# Fitting an antibody to a charged patch on an archaeal deaminase

The site on this archaeal CMP/dCMP-type deaminase domain-containing protein mixes lysines and arginines with acidic and hydrophobic side chains, spread over helix, strand and loop. A binder must cover the nonpolar surface without stranding charged groups that are otherwise well solvated by water.

Target sequence: MKLLKLTEEDKKLIDAARNIITQNKIQNNKISCTVGAALISGNKTYKGINLQIETSAPTSICAEMAAIAQMVSSGAKMIRIIVAVRANSKTRWDVFQPCGACRHIISQFGNPWVIISRTGKARLSELYPMPVK

Starting antibody Fv: VH: DVQLQESGPSLVKPSQTLSLTCSVTGDSISSNYWSWIRKFPGNRLEYMGYVYYDGNAEYNPSLKSRISITRDTSKNQYYLDLNSVTTEDTATYYCANFQLEYWGQGTLVTVSA VL: DIVLTQSPATLSVTPGNSVSLSCRASQSVRDYLHWYQQKSHESPRLLIKYADILESGIPSRFSGSGSGTDFTLSINSVETEDFGMYFCQQDYSDPYTFGGGTKLEIK

Predicted complex (target, then binder):
């Protein structure tokens, strides 16, 4: 897998994803919001937070999809860079790699850079090399 | 665990090229970025540069005309070449991973006539 | 280049007392600030990463705080093994840079 180091722009995007968790925390036994996502399309940033519905997993929304829906609702069509982060009590936060469903959804909006760790990023095509079309 | 070991001459004459080797065990150099750092007399540390997994390198602008960092994946080693040295290049040289979590023991290189 | 200014240059302390070391960045490095200890004849040792995350194996008497431009390394109840040099380092912007160091010495 071809990994690149993070730029200042990438680090700012991580901060945007971290901030949406801390700003929009819902704490109860039925809903949790522990993953934040941020993406850049053109020069604009779009953000999302997950809604984990504890009583019905199929009604839950991942943070990446929430950010993408915001992007699409504004009329933007291509992802340049995307990241998700999860809250972590020991390290404050960790980069959260997209699951298979999120890789497929992201692939509908280009071949973006995906931040996969605190130090590295890869093209979506490295993470999802044989997409269903 | 990852281990790094510097090797090379301890004495280099002015105007010559300082050449050092870092041997890496416990990880493949193709899977990460690898750095050179030096510490001057008086405890000043300088980040010199790093080499990518693909063999490309980035250098501190203060050294850019004189420095080369290269690698040999078959030996699991990476290298520092510093051209046209002066007595101001006398320092302890360290190799380290990109994240600066694992450091070699350091090797003192003295530049003296 | 981002300049990291450490103060004081030298800090004399009696074992058992607590100390704080300062690192100031010439521009924001967010939380991309790391702390290293270097004892005589040893390689630098990572203590704190990302301003306040304690590296595995480092005693809990070490802690870090700050963000942006102002950072602090604190040592609660200094032990004799803690004497040596302390450096801050930023990896927010190229080229990565180190502070000038603080020497912690016995009073």

All structures and binding outcomes here come from computation, and none from experiment. Residues are numbered sequentially along each chain, without an antibody numbering scheme. Each candidate is built on the current lead and compared with it. The first lead is the starting Fv, which has no reliably modelled binding position.

## 1. Light-chain R30→W

This substitution replaces a flexible cation in CDR-L1 with a bulky aromatic; the arginine has no dependable contacts yet. On a first look, it seems to hurt predicted binding. The candidate also lacks a reliable pose, so contacts cannot explain the decline. The starting Fv stays.

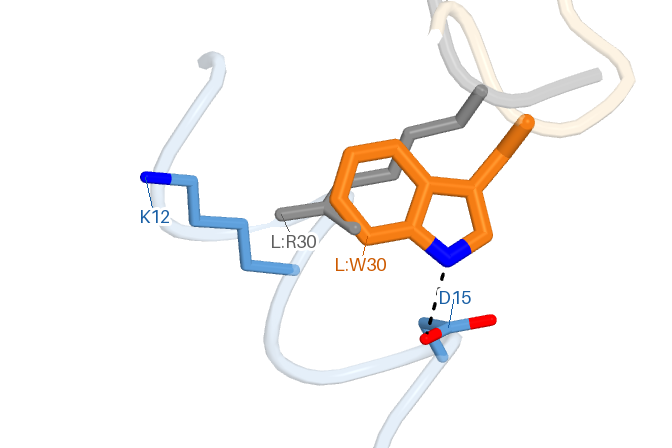
Light-chain R30→W near target K12 and D15, with the old side chain gray, the new one orange and target residues blue. Here and below, any dashes link polar atoms that lie close in one sampled model; a bond that most other predictions lack is treated as absent in the text.

## 2. Light-chain R30→K/Y32→S/S93→Y

Here CDR-L1 swaps one cation for another and loses a ring, while CDR-L3 gains a ring. None of the old residues has an established contact. In this variant, the modelled interaction is weakened. Its placement remains uncertain, the three effects cannot be separated, and it is dropped.

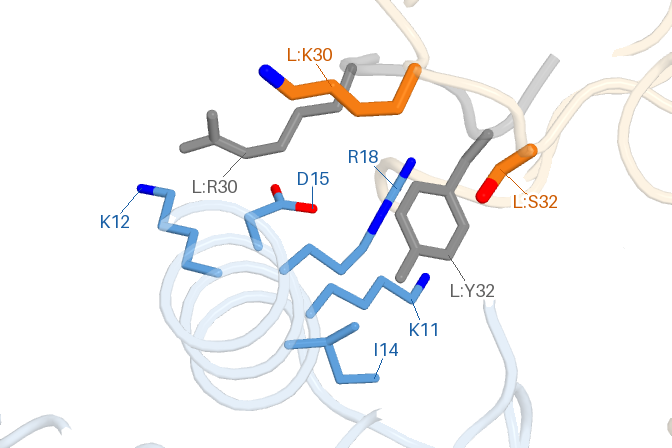
Light-chain R30→K/Y32→S with target K11, K12, I14, D15 and R18.

## 3. Light-chain D52→P/Y92→K

Proline replaces an acid in CDR-L2 and lysine replaces an aromatic in CDR-L3, both without known contacts. Predicted binding moves downward. Extra positive charge may suit this basic site poorly, but there is no trustworthy pose to support that inference. Neither substitution is kept.

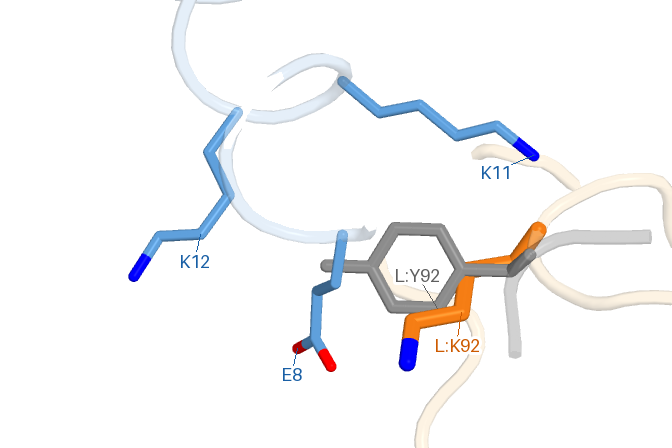
Light-chain Y92→K with target E8, K11 and K12.

## 4. Heavy-chain Y33→F

This removes just the hydroxyl from a CDR-H1 tyrosine whose partners are undefined. The substitution is expected to improve binding. A credible pose now appears, with heavy-chain F33 against target L3, L4 and K5. Two leucines and a lysine's hydrocarbon stem plausibly favor a ring with no polar tip to bury. This candidate becomes the current lead.

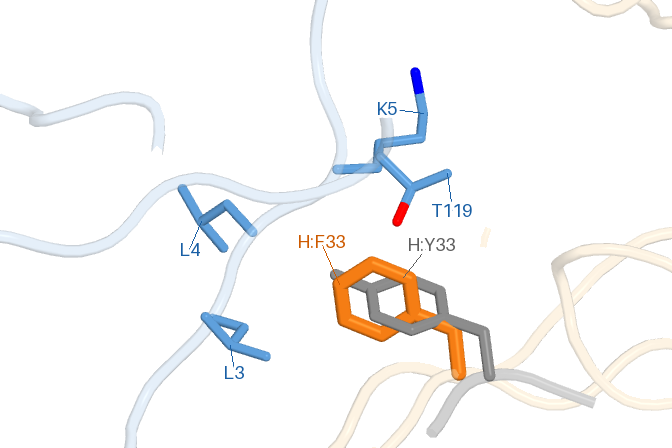
Heavy-chain Y33→F with target L3, L4, K5 and T119.

## 5. Light-chain Y32→S

In the current lead, this CDR-L1 tyrosine rests against target K11. After the change to serine, the binder is predicted to bind far more loosely. The pose is no longer reliable, probably because serine is too short to replace the ring's surface along the lysine. The tyrosine stays.

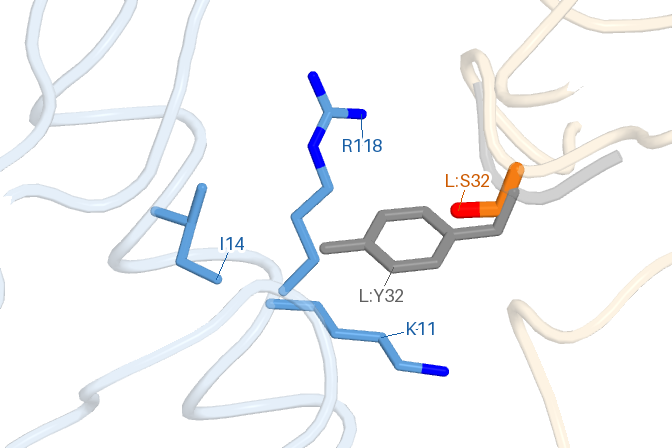
Light-chain Y32→S with target K11, I14 and R118.

## 6. Heavy-chain F33→Y/F98→M and light-chain D94→E

All three old residues meet target K5. Heavy-chain F33 also covers target L3 and L4, heavy-chain F98 reaches in from CDR-H3, and light-chain D94 forms a salt bridge from CDR-L3. The combination seems to hurt predicted binding badly, and no clear pose survives. Restoring the hydroxyl is a reasonable suspect given candidate 4, though the other substitutions may contribute. The current lead stands.

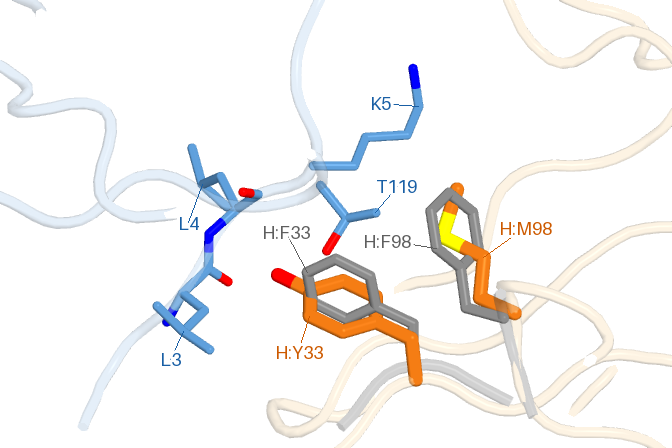
Heavy-chain F33→Y/F98→M, laid onto the earlier design's pose, with target L3, L4, K5 and T119.

## 7. Light-chain D31→E/Y50→D/Y92→V

Light-chain D31 in CDR-L1 pairs with target R18, and light-chain Y50 in CDR-L2 lies against target R118. Light-chain Y92 contacts target E8 and K11, with a backbone hydrogen bond to the latter. The modelled interaction is greatly weakened in this variant, and its position becomes uncertain. Removing two rings may cost more packing than an added acid can repay, though no single substitution can be blamed. All are discarded.

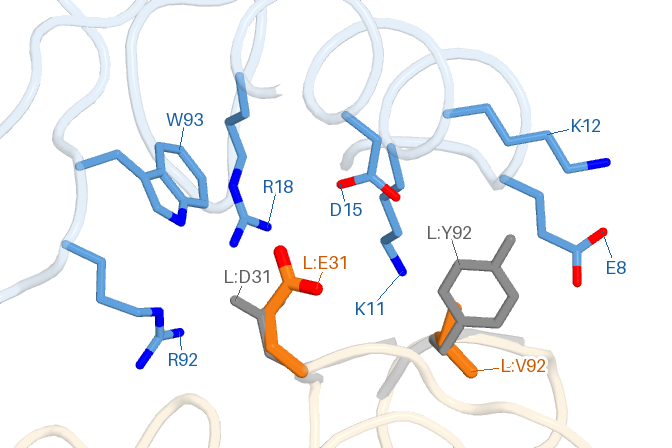
Light-chain Y92→V/D31→E, laid onto the earlier design's pose, with target E8, K11, K12, D15, R18, R92 and W93.

## 8. Heavy-chain D54→S and light-chain I53→E/Y92→F

Heavy-chain D54 in CDR-H2 has no consistent partner. Light-chain I53 in CDR-L2 touches target T91, while light-chain Y92 meets target E8 and K11. Predicted binding moves sharply upward.

Light-chain E53 forms a salt bridge with target R118. Light-chain F92 keeps the tyrosine's contacts, including the backbone hydrogen bond, and adds target K12. Heavy-chain S54 remains unengaged, but neighboring Y53 gains contact with target L4. The new charge pair and broader packing are both plausible causes, and neither is isolated. All three substitutions enter the current lead.

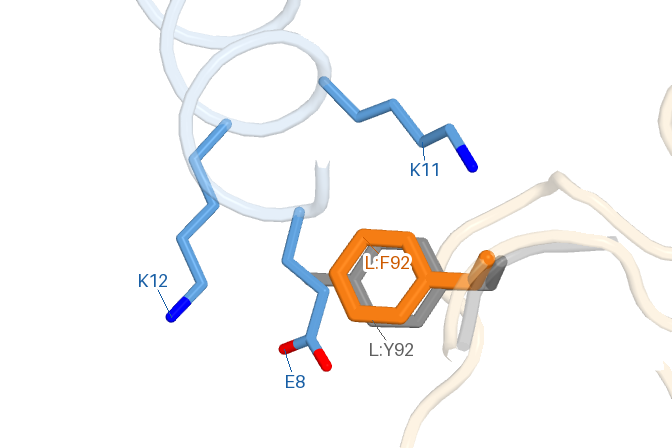
Light-chain Y92→F with target E8, K11 and K12.

## 9. Light-chain R30→G

This arginine now lies along target K12 and forms a salt bridge with target D15. Glycine is expected to weaken binding severely. The candidate has no dependable pose. Deleting the side chain removes both packing and charge pairing, and may also loosen the loop. The arginine is retained.

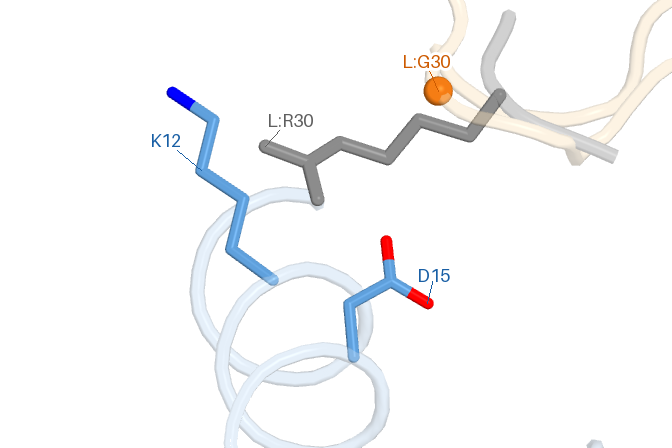
Light-chain R30→G with target K12 and D15.

## 10. Light-chain Y32→S/Y50→Q

These tyrosines rest against target K11 and R118, respectively. After both are replaced, the binder likely binds much more loosely, and the model cannot place it reliably. The serine alone was costly in candidate 5, so this says little about the glutamine. Both rings stay.

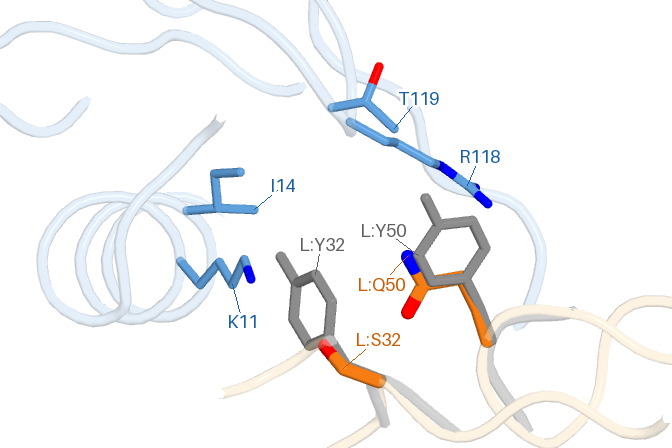
Light-chain Y50→Q/Y32→S, laid onto the earlier design's pose, with target K11, I14, R118 and T119.

## 11. Heavy-chain F33→W and light-chain D94→N

The phenylalanine covers target L3, L4 and K5, and the aspartate pairs with that same lysine. Enlarging one and neutralizing the other seems to hurt predicted binding greatly. No firm pose remains. Tryptophan may be too large, or the lost charge may matter; the pair cannot distinguish these explanations. The current lead is unchanged.

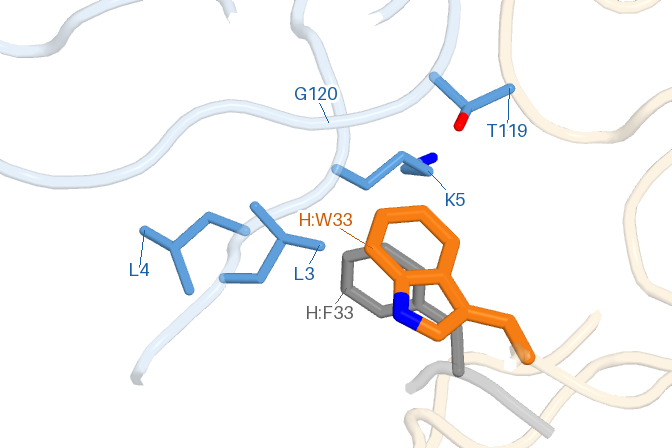
Heavy-chain F33→W with target L3, L4, K5, T119 and G120.

## 12. Heavy-chain Y53→T and light-chain R30→Y

Heavy-chain Y53 spans target K2, L3 and L4, while light-chain R30 engages target K12 and D15. In this variant, the predicted interaction is weakened. The threonine only grazes target M1 and L3. The new light-chain tyrosine touches target K12 and D15 but cannot form a salt bridge. Heavy-chain Y52 picks up target K5, apparently too little compensation, and the candidate is set aside.

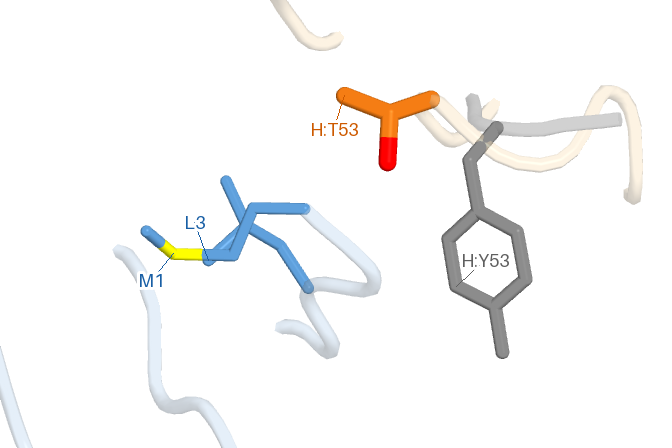
Heavy-chain Y53→T, with the old binder laid onto the new pose, near target M1 and L3.

## 13. Heavy-chain F98→D and light-chain D52→T

Heavy-chain F98 contacts target K5 and T119; light-chain D52 has no regular partner. Predicted binding moves upward. Heavy-chain D98 hydrogen-bonds to target T119, and light-chain T52 brushes target T91. A polar partner may suit T119 better than a ring does, although the two substitutions share the credit. The gain comes despite losing the salt bridge between light-chain D94 and target K5, suggesting that this pair is dispensable here. Both substitutions join the current lead.

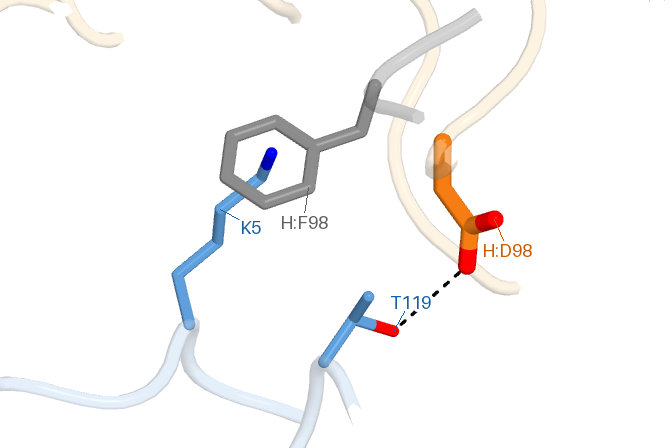
Heavy-chain F98→D with target K5 and T119.

## 14. Heavy-chain N56→D and light-chain R30→L/Y96→T

Heavy-chain N56 in CDR-H2 has no lasting contact, and light-chain Y96 in CDR-L3 only skims target K5 and K11. Light-chain R30 pairs with target D15 while lying against the like-charged target K12. The combination is expected to weaken binding greatly.

The leucine still touches target K12 and D15 but loses the salt bridge, and neither other new residue engages steadily. Heavy-chain Y53 loses target L4, and light-chain Y32 loses a hydrogen bond to the backbone of target K11. These losses apparently outweigh relief from like-charge crowding at light-chain positions 30 and 31. The candidate is dropped.

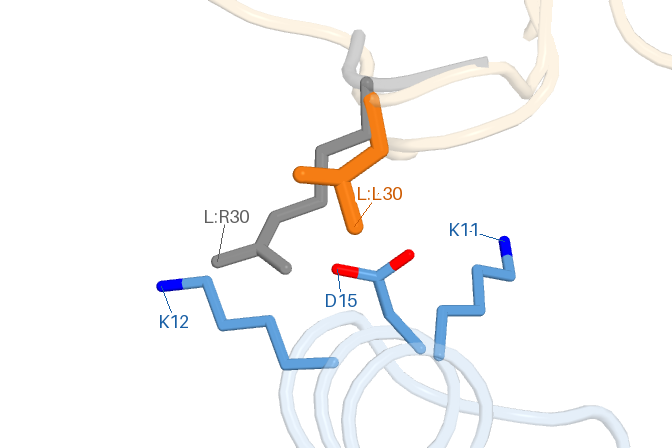
Light-chain R30→L with target K11, K12 and D15.

## What the predictions favor

Candidate 13 is the best overall, carrying heavy-chain Y33→F/D54→S/F98→D and light-chain D52→T/I53→E/Y92→F. It is predicted to bind far better than the start, with moderate confidence in the modelled interface.

Final sequence: VH: DVQLQESGPSLVKPSQTLSLTCSVTGDSISSNFWSWIRKFPGNRLEYMGYVYYSGNAEYNPSLKSRISITRDTSKNQYYLDLNSVTTEDTATYYCANDQLEYWGQGTLVTVSA VL: DIVLTQSPATLSVTPGNSVSLSCRASQSVRDYLHWYQQKSHESPRLLIKYATELESGIPSRFSGSGSGTDFTLSINSVETEDFGMYFCQQDFSDPYTFGGGTKLEIK

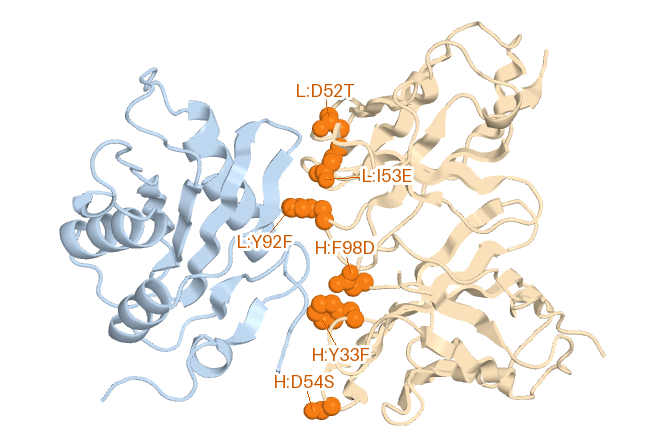
The final complex, with the target pale blue, the binder pale orange and side chains that differ from the start as orange spheres.

The predictions favor aromatic cover over target K2 through K5, supplied by heavy-chain F33, Y50, Y52 and Y53. Phenylalanine at heavy-chain position 33 is the only gain traced to a single substitution. Nearby, target T119 takes a hydrogen bond from heavy-chain D98 and packs against heavy-chain Q99.

Along the target helix, they favor rings at light-chain positions 32 and 92 against target K11, with light-chain S93 hydrogen-bonding to target E8. Another ring, light-chain Y50, covers target W93 and R118. Complementary charges complete the interface: light-chain R30 with target D15, light-chain D31 with target R18, and light-chain E53 with target R118.

The clearest things to avoid are shrinking light-chain Y32 to serine and replacing light-chain R30, where every alternative tried belongs to a candidate with weaker predicted binding. Tyrosine at heavy-chain position 33 is also disfavored. Tryptophan there, and nonaromatic residues at heavy-chain position 53 or light-chain positions 50 and 92, warrant caution, though that evidence comes only from combined substitutions.